# Mutating a helical minibinder against a Corynebacterium transposase

A phenylalanine near the end of the chain stands out in this site on an IS element transposase from Corynebacterium: it lies in a loop, while the rest of the site is helical.

Target sequence: MVRTYSPAFREAAVRMMISHREEYKCSRWAAAVAISEKIGASPNSIYAWFKKSTFETIESDDFDLAYYKERIERLESEIQRLQKTIKFLRTTIIILSNSLHFG

Starting minibinder, 78 residues: SRALRELAKMLLREADAINQKFIEAKAALIALHDYAKNELGDQALADFIQDLIDLLESLMRRYRPVSKEFKRIIKALA

Structure prediction before any mutation:
């Protein structure tokens, strides 16, 4: 895959994100998601283009908390699912080992 | 924030502990599979244990991106 977005396209996406935030007073990530839905570029790409912009210094408190909290919550749910299944497998291993007089 | 970064570190340690259990379980299941097949001659039991190995391998594949993403989050919050 080669590059699919011109500098002009990236600049337009950043301007849309800035306008969206002014209108709706939302987090930077929420704006990146909204613009992503309109133009098809990923929210991560739009956010990265915004961060390289000289229009705004990114503050970690309001964006990082919302953005990373959501990511952490999804990952924690995945950990819980993995934990349940490994408990099942470890119990099964013990039963099999005892039944077969193995190890 | 520091609080969020410390939470992510704690969850990564939990994920790493789970991965160690995956590694141990895989070794144990392989040994049980080989014993059932080669020493007991019980192919039906060996096939059942192989299904458990396959399930475990799918879990290990799902673990890998979880660990990688936590590492990225911790680095970003540093």
């Amino acid at each position: 895959m080669v590059r699919t977005y011109s500098p002009a396209f990236r600049e337009a996406a950043v301007r849309m994100m800035i306008s969206h935030r002014e209108e709706y007073k939302c987090s930077r990530w929420a704006a990146a998601v909204a613009i992503s839905e309109k133009i098809g570029a990923s929210p991560n790409s739009i956010y990265a283009w915004f961060k390289k912009s000289t229009f705004e210094t990114i503050e970690s408190d309001d964006f990082d908390l919302a953005y990373y909290k959501e990511r952490i919550e999804r990952l924690e749910s995945e950990i819980q699912r993995l934990q349940k299944t490994i408990k099942f497998l470890r119990t099964t291993i013990i039963i099999l080992s005892n039944s077969l007089h193995f190890g | 924030s520091r609080a969020l970064r410390e939470l992510a570190k704690m969850l990564l340690r939990e994920a790493d502990a789970i991965n160690q259990k995956f590694i141990e379980a895989k070794a144990a299941l392989i040994a049980l599979h080989d014993y059932a097949k080669n020493e007991l001659g019980d192919q039906a039991l060996a096939d059942f244990i192989q299904d458990l190995i396959d399930l475990l391998e799918s879990l290990m594949r799902r673990y890998r991106p979880v660990s990688k993403e936590f590492k990225r989050i911790i680095k970003a919050l540093a």

Every structure and change in binding described here comes from computation, not measurement. Each variant is made from, and compared with, the best design so far, called the template. Mutations always refer to the binder, which has two helices.

## A17K

What does lysine do in place of Ala17, in helix 1?

Prediction: Predicted binding is about the same, and the starting design remains the template. Neither version is placed reliably on the target, so contacts offer no explanation.

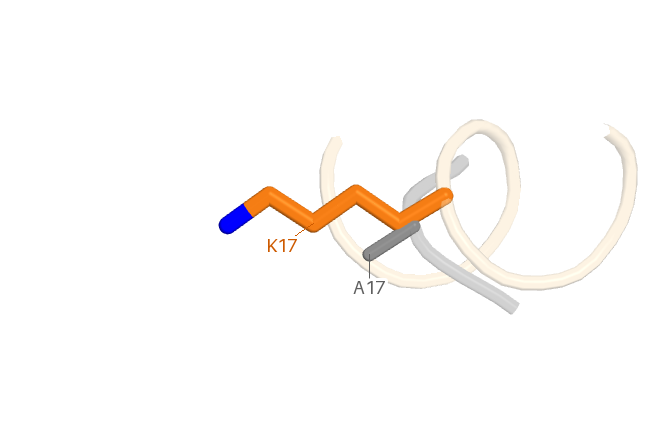
A17K, with no target residue near enough to draw; close-ups show the old side chain in gray, the new in orange and target residues in blue. These views use one predicted model apiece and draw its polar contacts as dashes; the text counts only contacts that most of the models share.

## S1I

How does isoleucine compare with Ser1, in the loop that begins the binder?

Prediction: Predicted affinity is essentially unchanged, and the mutation is not kept. Docking is uncertain with either the polar or the hydrophobic residue.

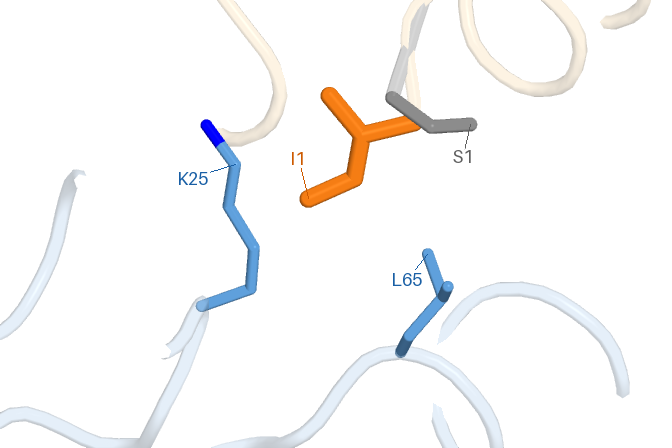
S1I near target Lys25 and Leu65, with the old binder overlaid on the new pose.

## R62Q

What follows when Arg62, in helix 2, becomes glutamine?

Prediction: The mutation is predicted to weaken binding, so arginine stays. Its positive charge may be useful, but neither design has a dependable pose to confirm this.

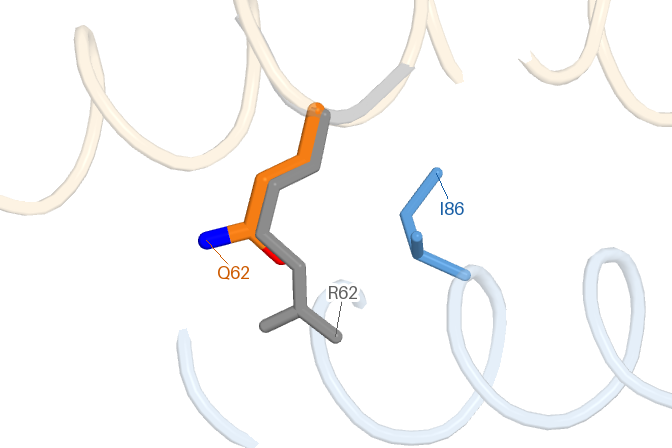
R62Q near target Ile86, with the old binder overlaid on the new pose.

## L4A and Y63F

What happens when Leu4 in helix 1 becomes alanine and Tyr63 in helix 2 becomes phenylalanine?

Prediction: This variant is predicted to bind worse and is set aside. One mutation shortens a hydrophobic side chain and the other removes a hydroxyl. Their effects cannot be separated, and the binder's placement remains unresolved.

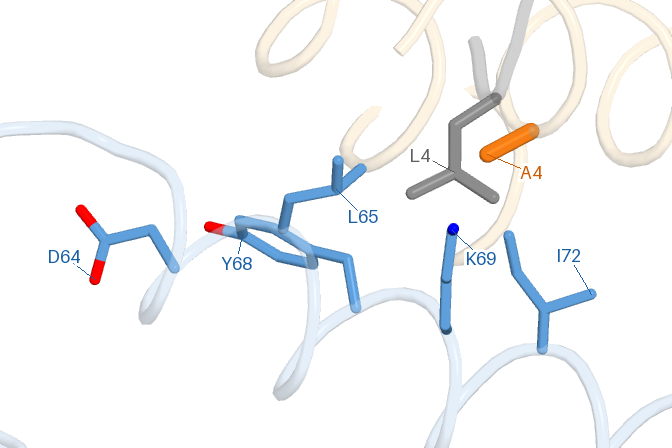
L4A with target Asp64, Leu65, Tyr68, Lys69 and Ile72.

## V66L

Does it matter whether position 66, in helix 2, holds valine or leucine?

Prediction: The two are about level by the score, and Val66 stays. The binder docks ambiguously with either side chain.

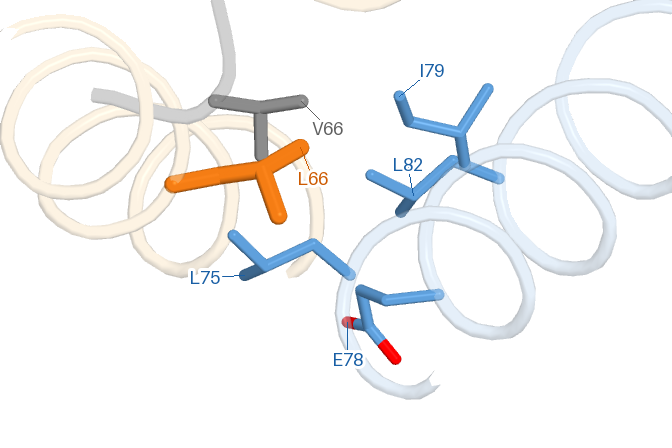
V66L with target Leu75, Glu78, Ile79 and Leu82.

## L29R

How does the design fare with arginine replacing Leu29, in helix 1?

Prediction: Predicted affinity decreases, and leucine is retained. A charge may be costly at a hydrophobic position, although neither pose is certain enough to show it.

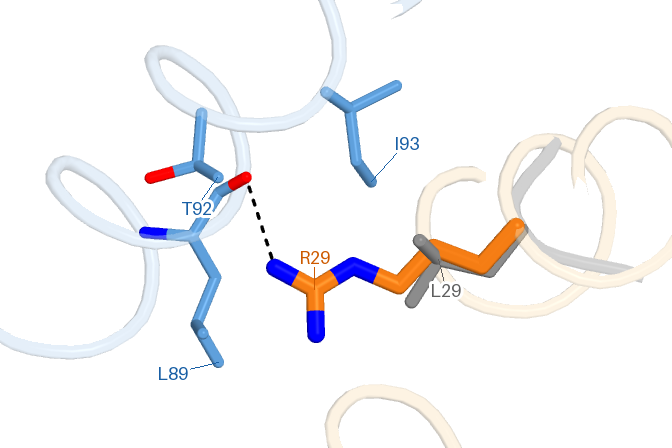
L29R near target Leu89, Thr92 and Ile93, with the old binder overlaid on the new pose.

## F70L

What is the effect of exchanging Phe70, in helix 2, for leucine?

Prediction: Predicted binding is stronger, and this variant becomes the template. With Phe70 the binder has no reliable placement; now it has one, with Leu70 resting against target Leu75. Both side chains are hydrophobic, so the likely difference is shape: leucine may fit against the target helix where a rigid aromatic ring does not.

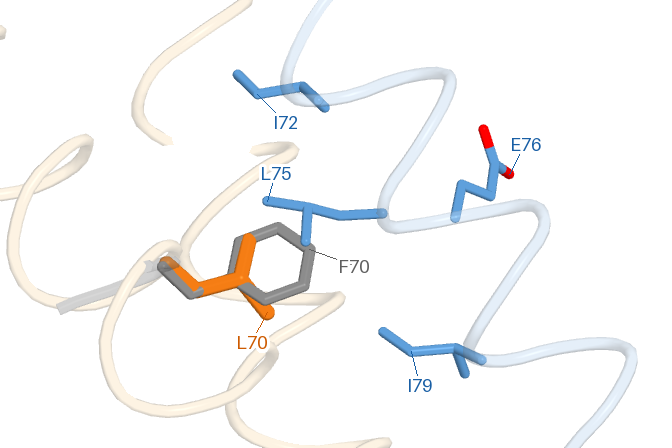
F70L with target Ile72, Leu75, Glu76 and Ile79.

## L77A

What if Leu77, at the end of helix 2, becomes alanine?

Prediction: The variant is inferior by the score, so Leu77 stays. The leucine lies against target Tyr68, whereas alanine meets target Phe63 instead. Elsewhere, binder Ala8, Leu55 and Ile73 lose their respective contacts with target Ile72, Thr85 and Arg71. This suggests that a large hydrophobic side chain on the tyrosine ring helps to seat the whole binder.

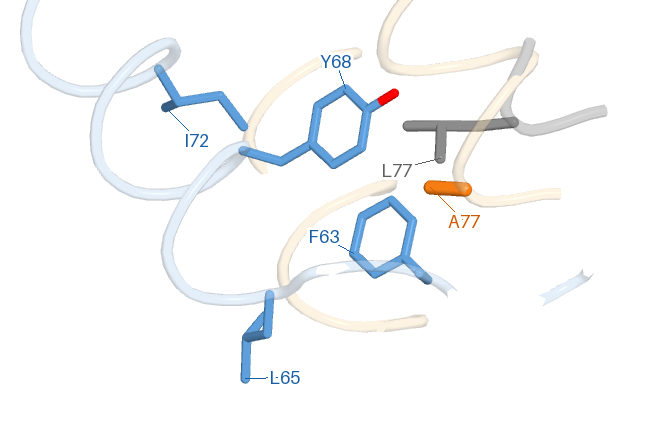
L77A with target Phe63, Leu65, Tyr68 and Ile72.

## A8L and Y63F

How does leucine for Ala8, in helix 1, combine with phenylalanine for Tyr63, in helix 2?

Prediction: The pair is predicted to weaken binding and is dropped. In the template, Ala8 sits against target Ile72 and Tyr63 only grazes target Leu82; the variant no longer docks reliably. Leucine may crowd a space suited to alanine. However, Y63F also appears in an earlier unfavorable pair and is not tested alone, so either mutation could be responsible.

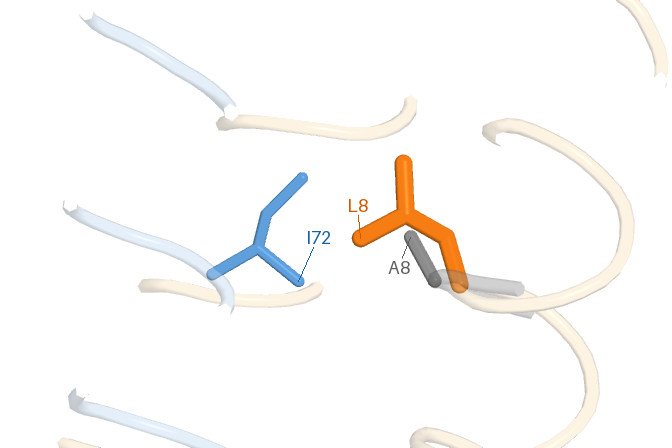
A8L beside target Ile72.

## E69Y

What does tyrosine do in place of Glu69, in helix 2?

Prediction: Predicted binding is weaker, and glutamate remains. Glu69 lies against target Arg71 and Leu75 and forms a salt bridge with that arginine. With tyrosine the pose becomes uncertain, plausibly because a bulky neutral ring cannot replace the charge pairing.

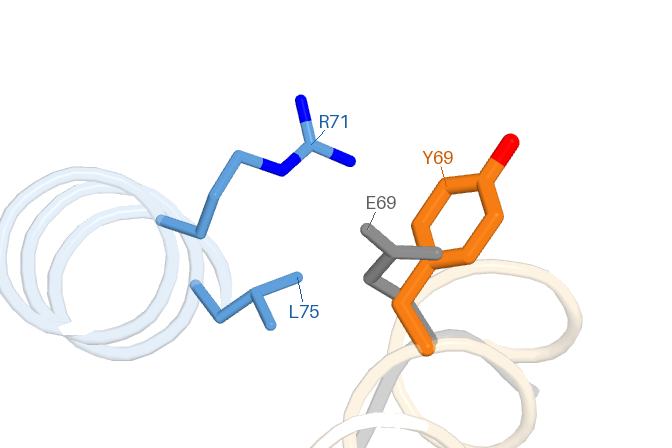
E69Y with target Arg71 and Leu75.

## I18Y and L32W

What happens when Ile18 becomes tyrosine and Leu32 becomes tryptophan, both in helix 1?

Prediction: Predicted affinity decreases, leaving the template as it is. Ile18 contacts target Gln83, and Leu32 nestles among target Ile93, Leu96 and Phe102. The variant has no well-defined placement. One or both aromatic side chains may be too large, but the pair does not reveal which.

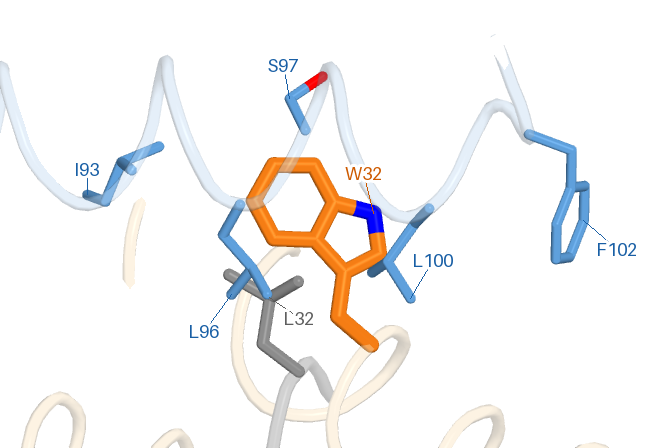
L32W with target Ile93, Leu96, Ser97, Leu100 and Phe102.

## L11V and A15I

How does the binder respond to valine for Leu11 and isoleucine for Ala15, a turn apart in helix 1?

Prediction: It is predicted to bind far worse, and neither mutation is kept. In the template, both residues meet target Ile79, and Leu11 also reaches target Glu76; the variant's pose is unreliable. Valine has less reach than leucine, isoleucine needs more room than alanine, and both branch at the beta carbon, which suits helices less well. Any of these could contribute.

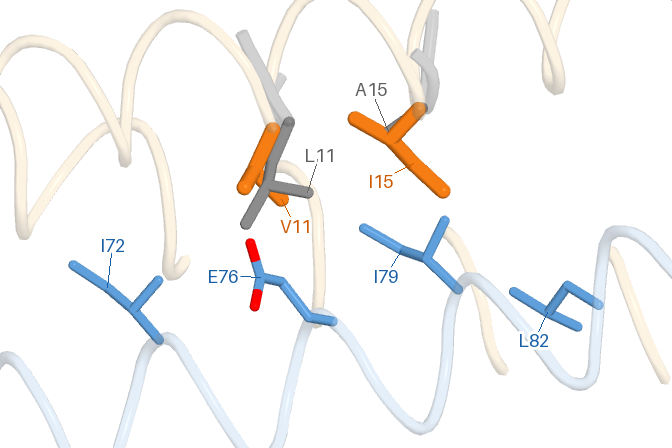
L11V and A15I with target Ile72, Glu76, Ile79 and Leu82.

## L52V and L70P

What results from valine for Leu52 together with proline for Leu70, both in helix 2?

Prediction: Predicted binding is far weaker, so both leucines stay. Leu52 contacts target Leu89 and Leu70 contacts target Leu75, but the variant cannot be placed with confidence. Proline is a natural suspect because it lacks the backbone amide hydrogen that helices use for hydrogen bonding. The shorter valine may also cost packing, and neither mutation is isolated.

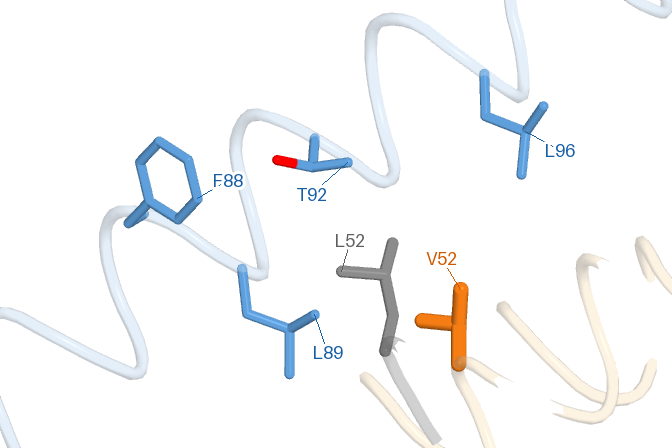
L52V with target Phe88, Leu89, Thr92 and Leu96.

## L7R

How does the design fare with arginine replacing Leu7, in helix 1?

Prediction: Predicted affinity increases greatly, and L7R joins F70L in the template. Leu7 lies against target Ile72. Arg7 keeps that contact and adds a salt bridge to target Glu76, although binder Leu55 loses touch with target Thr85. Arginine probably suits this position because its long aliphatic stem can cover the isoleucine while its charged tip reaches the glutamate.

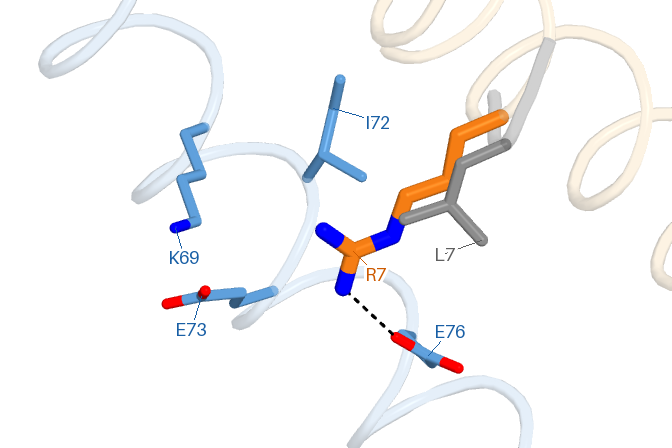
L7R with target Lys69, Ile72, Glu73 and Glu76.

## L59S and R72E

What follows when Leu59 becomes serine and Arg72 becomes glutamate, both in helix 2?

Prediction: Together they are predicted to strengthen binding, and both enter the template. Leu59 presses against target Leu82 and Thr85, which Ser59 only brushes. Arg72 has no consistent target partner, while Glu72 lightly touches target Arg71. New contacts appear along helix 1, where binder Glu14, Ile18 and Phe22 meet target Ile79, Leu82 and Leu89, respectively.

The smaller serine may let helix 1 settle closer, and glutamate may suit the nearby positive charge better than arginine does. Neither mutation can be credited alone.

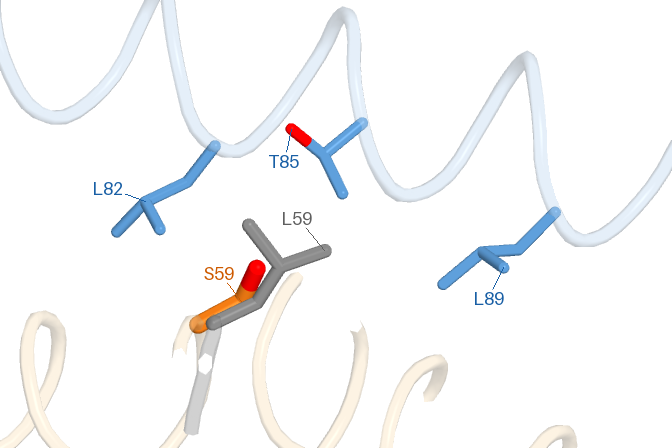
L59S with target Leu82, Thr85 and Leu89.

## I18V and L32M

What happens when Ile18 becomes valine and Leu32 becomes methionine, both in helix 1?

Prediction: Predicted binding holds about steady, and the template is unchanged. Like Ile18, Val18 contacts target Leu82 and Gln83. Met32 keeps leucine's contacts with target Ile93 and Leu96 but trades target Phe102 for Ser97. Binder Glu14 parts from target Ile79, and binder Lys21 from target Arg90. These modest, nonaromatic replacements appear easier to accommodate than the tyrosine and tryptophan pair.

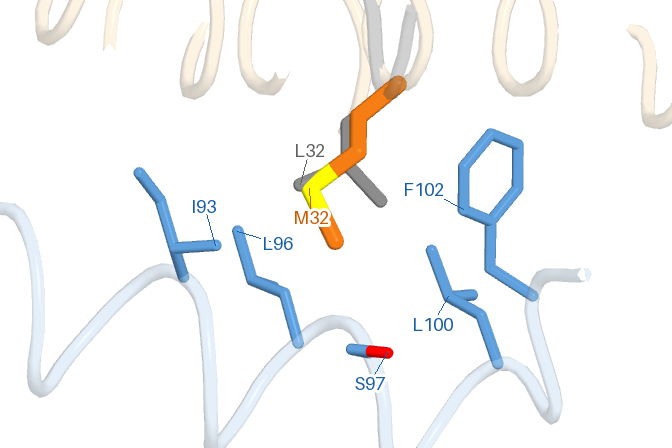
L32M with target Ile93, Leu96, Ser97, Leu100 and Phe102.

## The design with L7R, L59S, F70L and R72E

The best design overall carries these four mutations. It is predicted to bind far better than the starting design, and its interface is modelled with confidence.

Final sequence: SRALRERAKMLLREADAINQKFIEAKAALIALHDYAKNELGDQALADFIQDLIDLLESSMRRYRPVSKELKEIIKALA

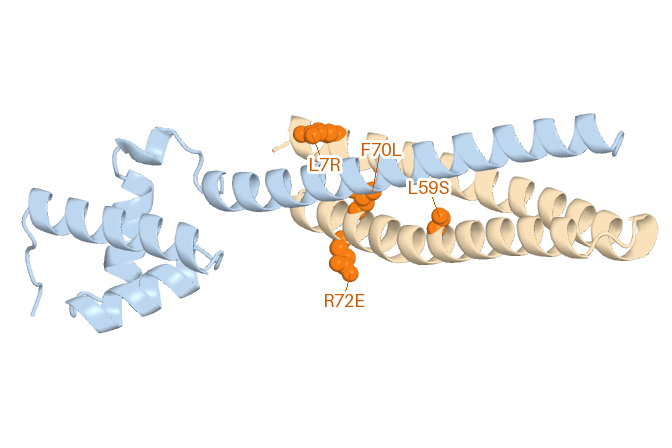
The whole final complex, with the target in pale blue, the binder in pale orange and the side chains that differ from the start as orange spheres.

## What this target wants from a binder

The predictions favor two helices that lay hydrophobic side chains along the target's helical stretch. At one end, binder Leu4, Ile73 and Leu77 gather around target Tyr68. Next, binder Leu70 meets target Leu75, and binder Leu11 and Ala15 meet target Ile79. Binder Ile18, Phe22 and Leu52 cover the target from Leu82 to Leu89. At the far end, binder Leu29 and Leu32 share target Ile93, while binder Leu32 and Tyr35 reach target Phe102.

Beside this strip, the predictions favor complementary charges: binder Arg7 with target Glu76, binder Arg62 with target Glu78, and binder Glu69 with target Arg71 and Arg74. At each of these binder positions, the neutral alternative tested is predicted to bind worse.

Fit appears to count for more than bulk. The predictions prefer leucine to phenylalanine at binder position 70, and leucine to alanine at 77. They also favor Ser59 and Glu72 as a pair, and argue against arginine at 29. With less certainty, because the mutations come in pairs, they suggest avoiding larger residues at 8 and 15, shorter ones at 4, 11 and 52, large aromatics at 18 and 32, and proline at 70.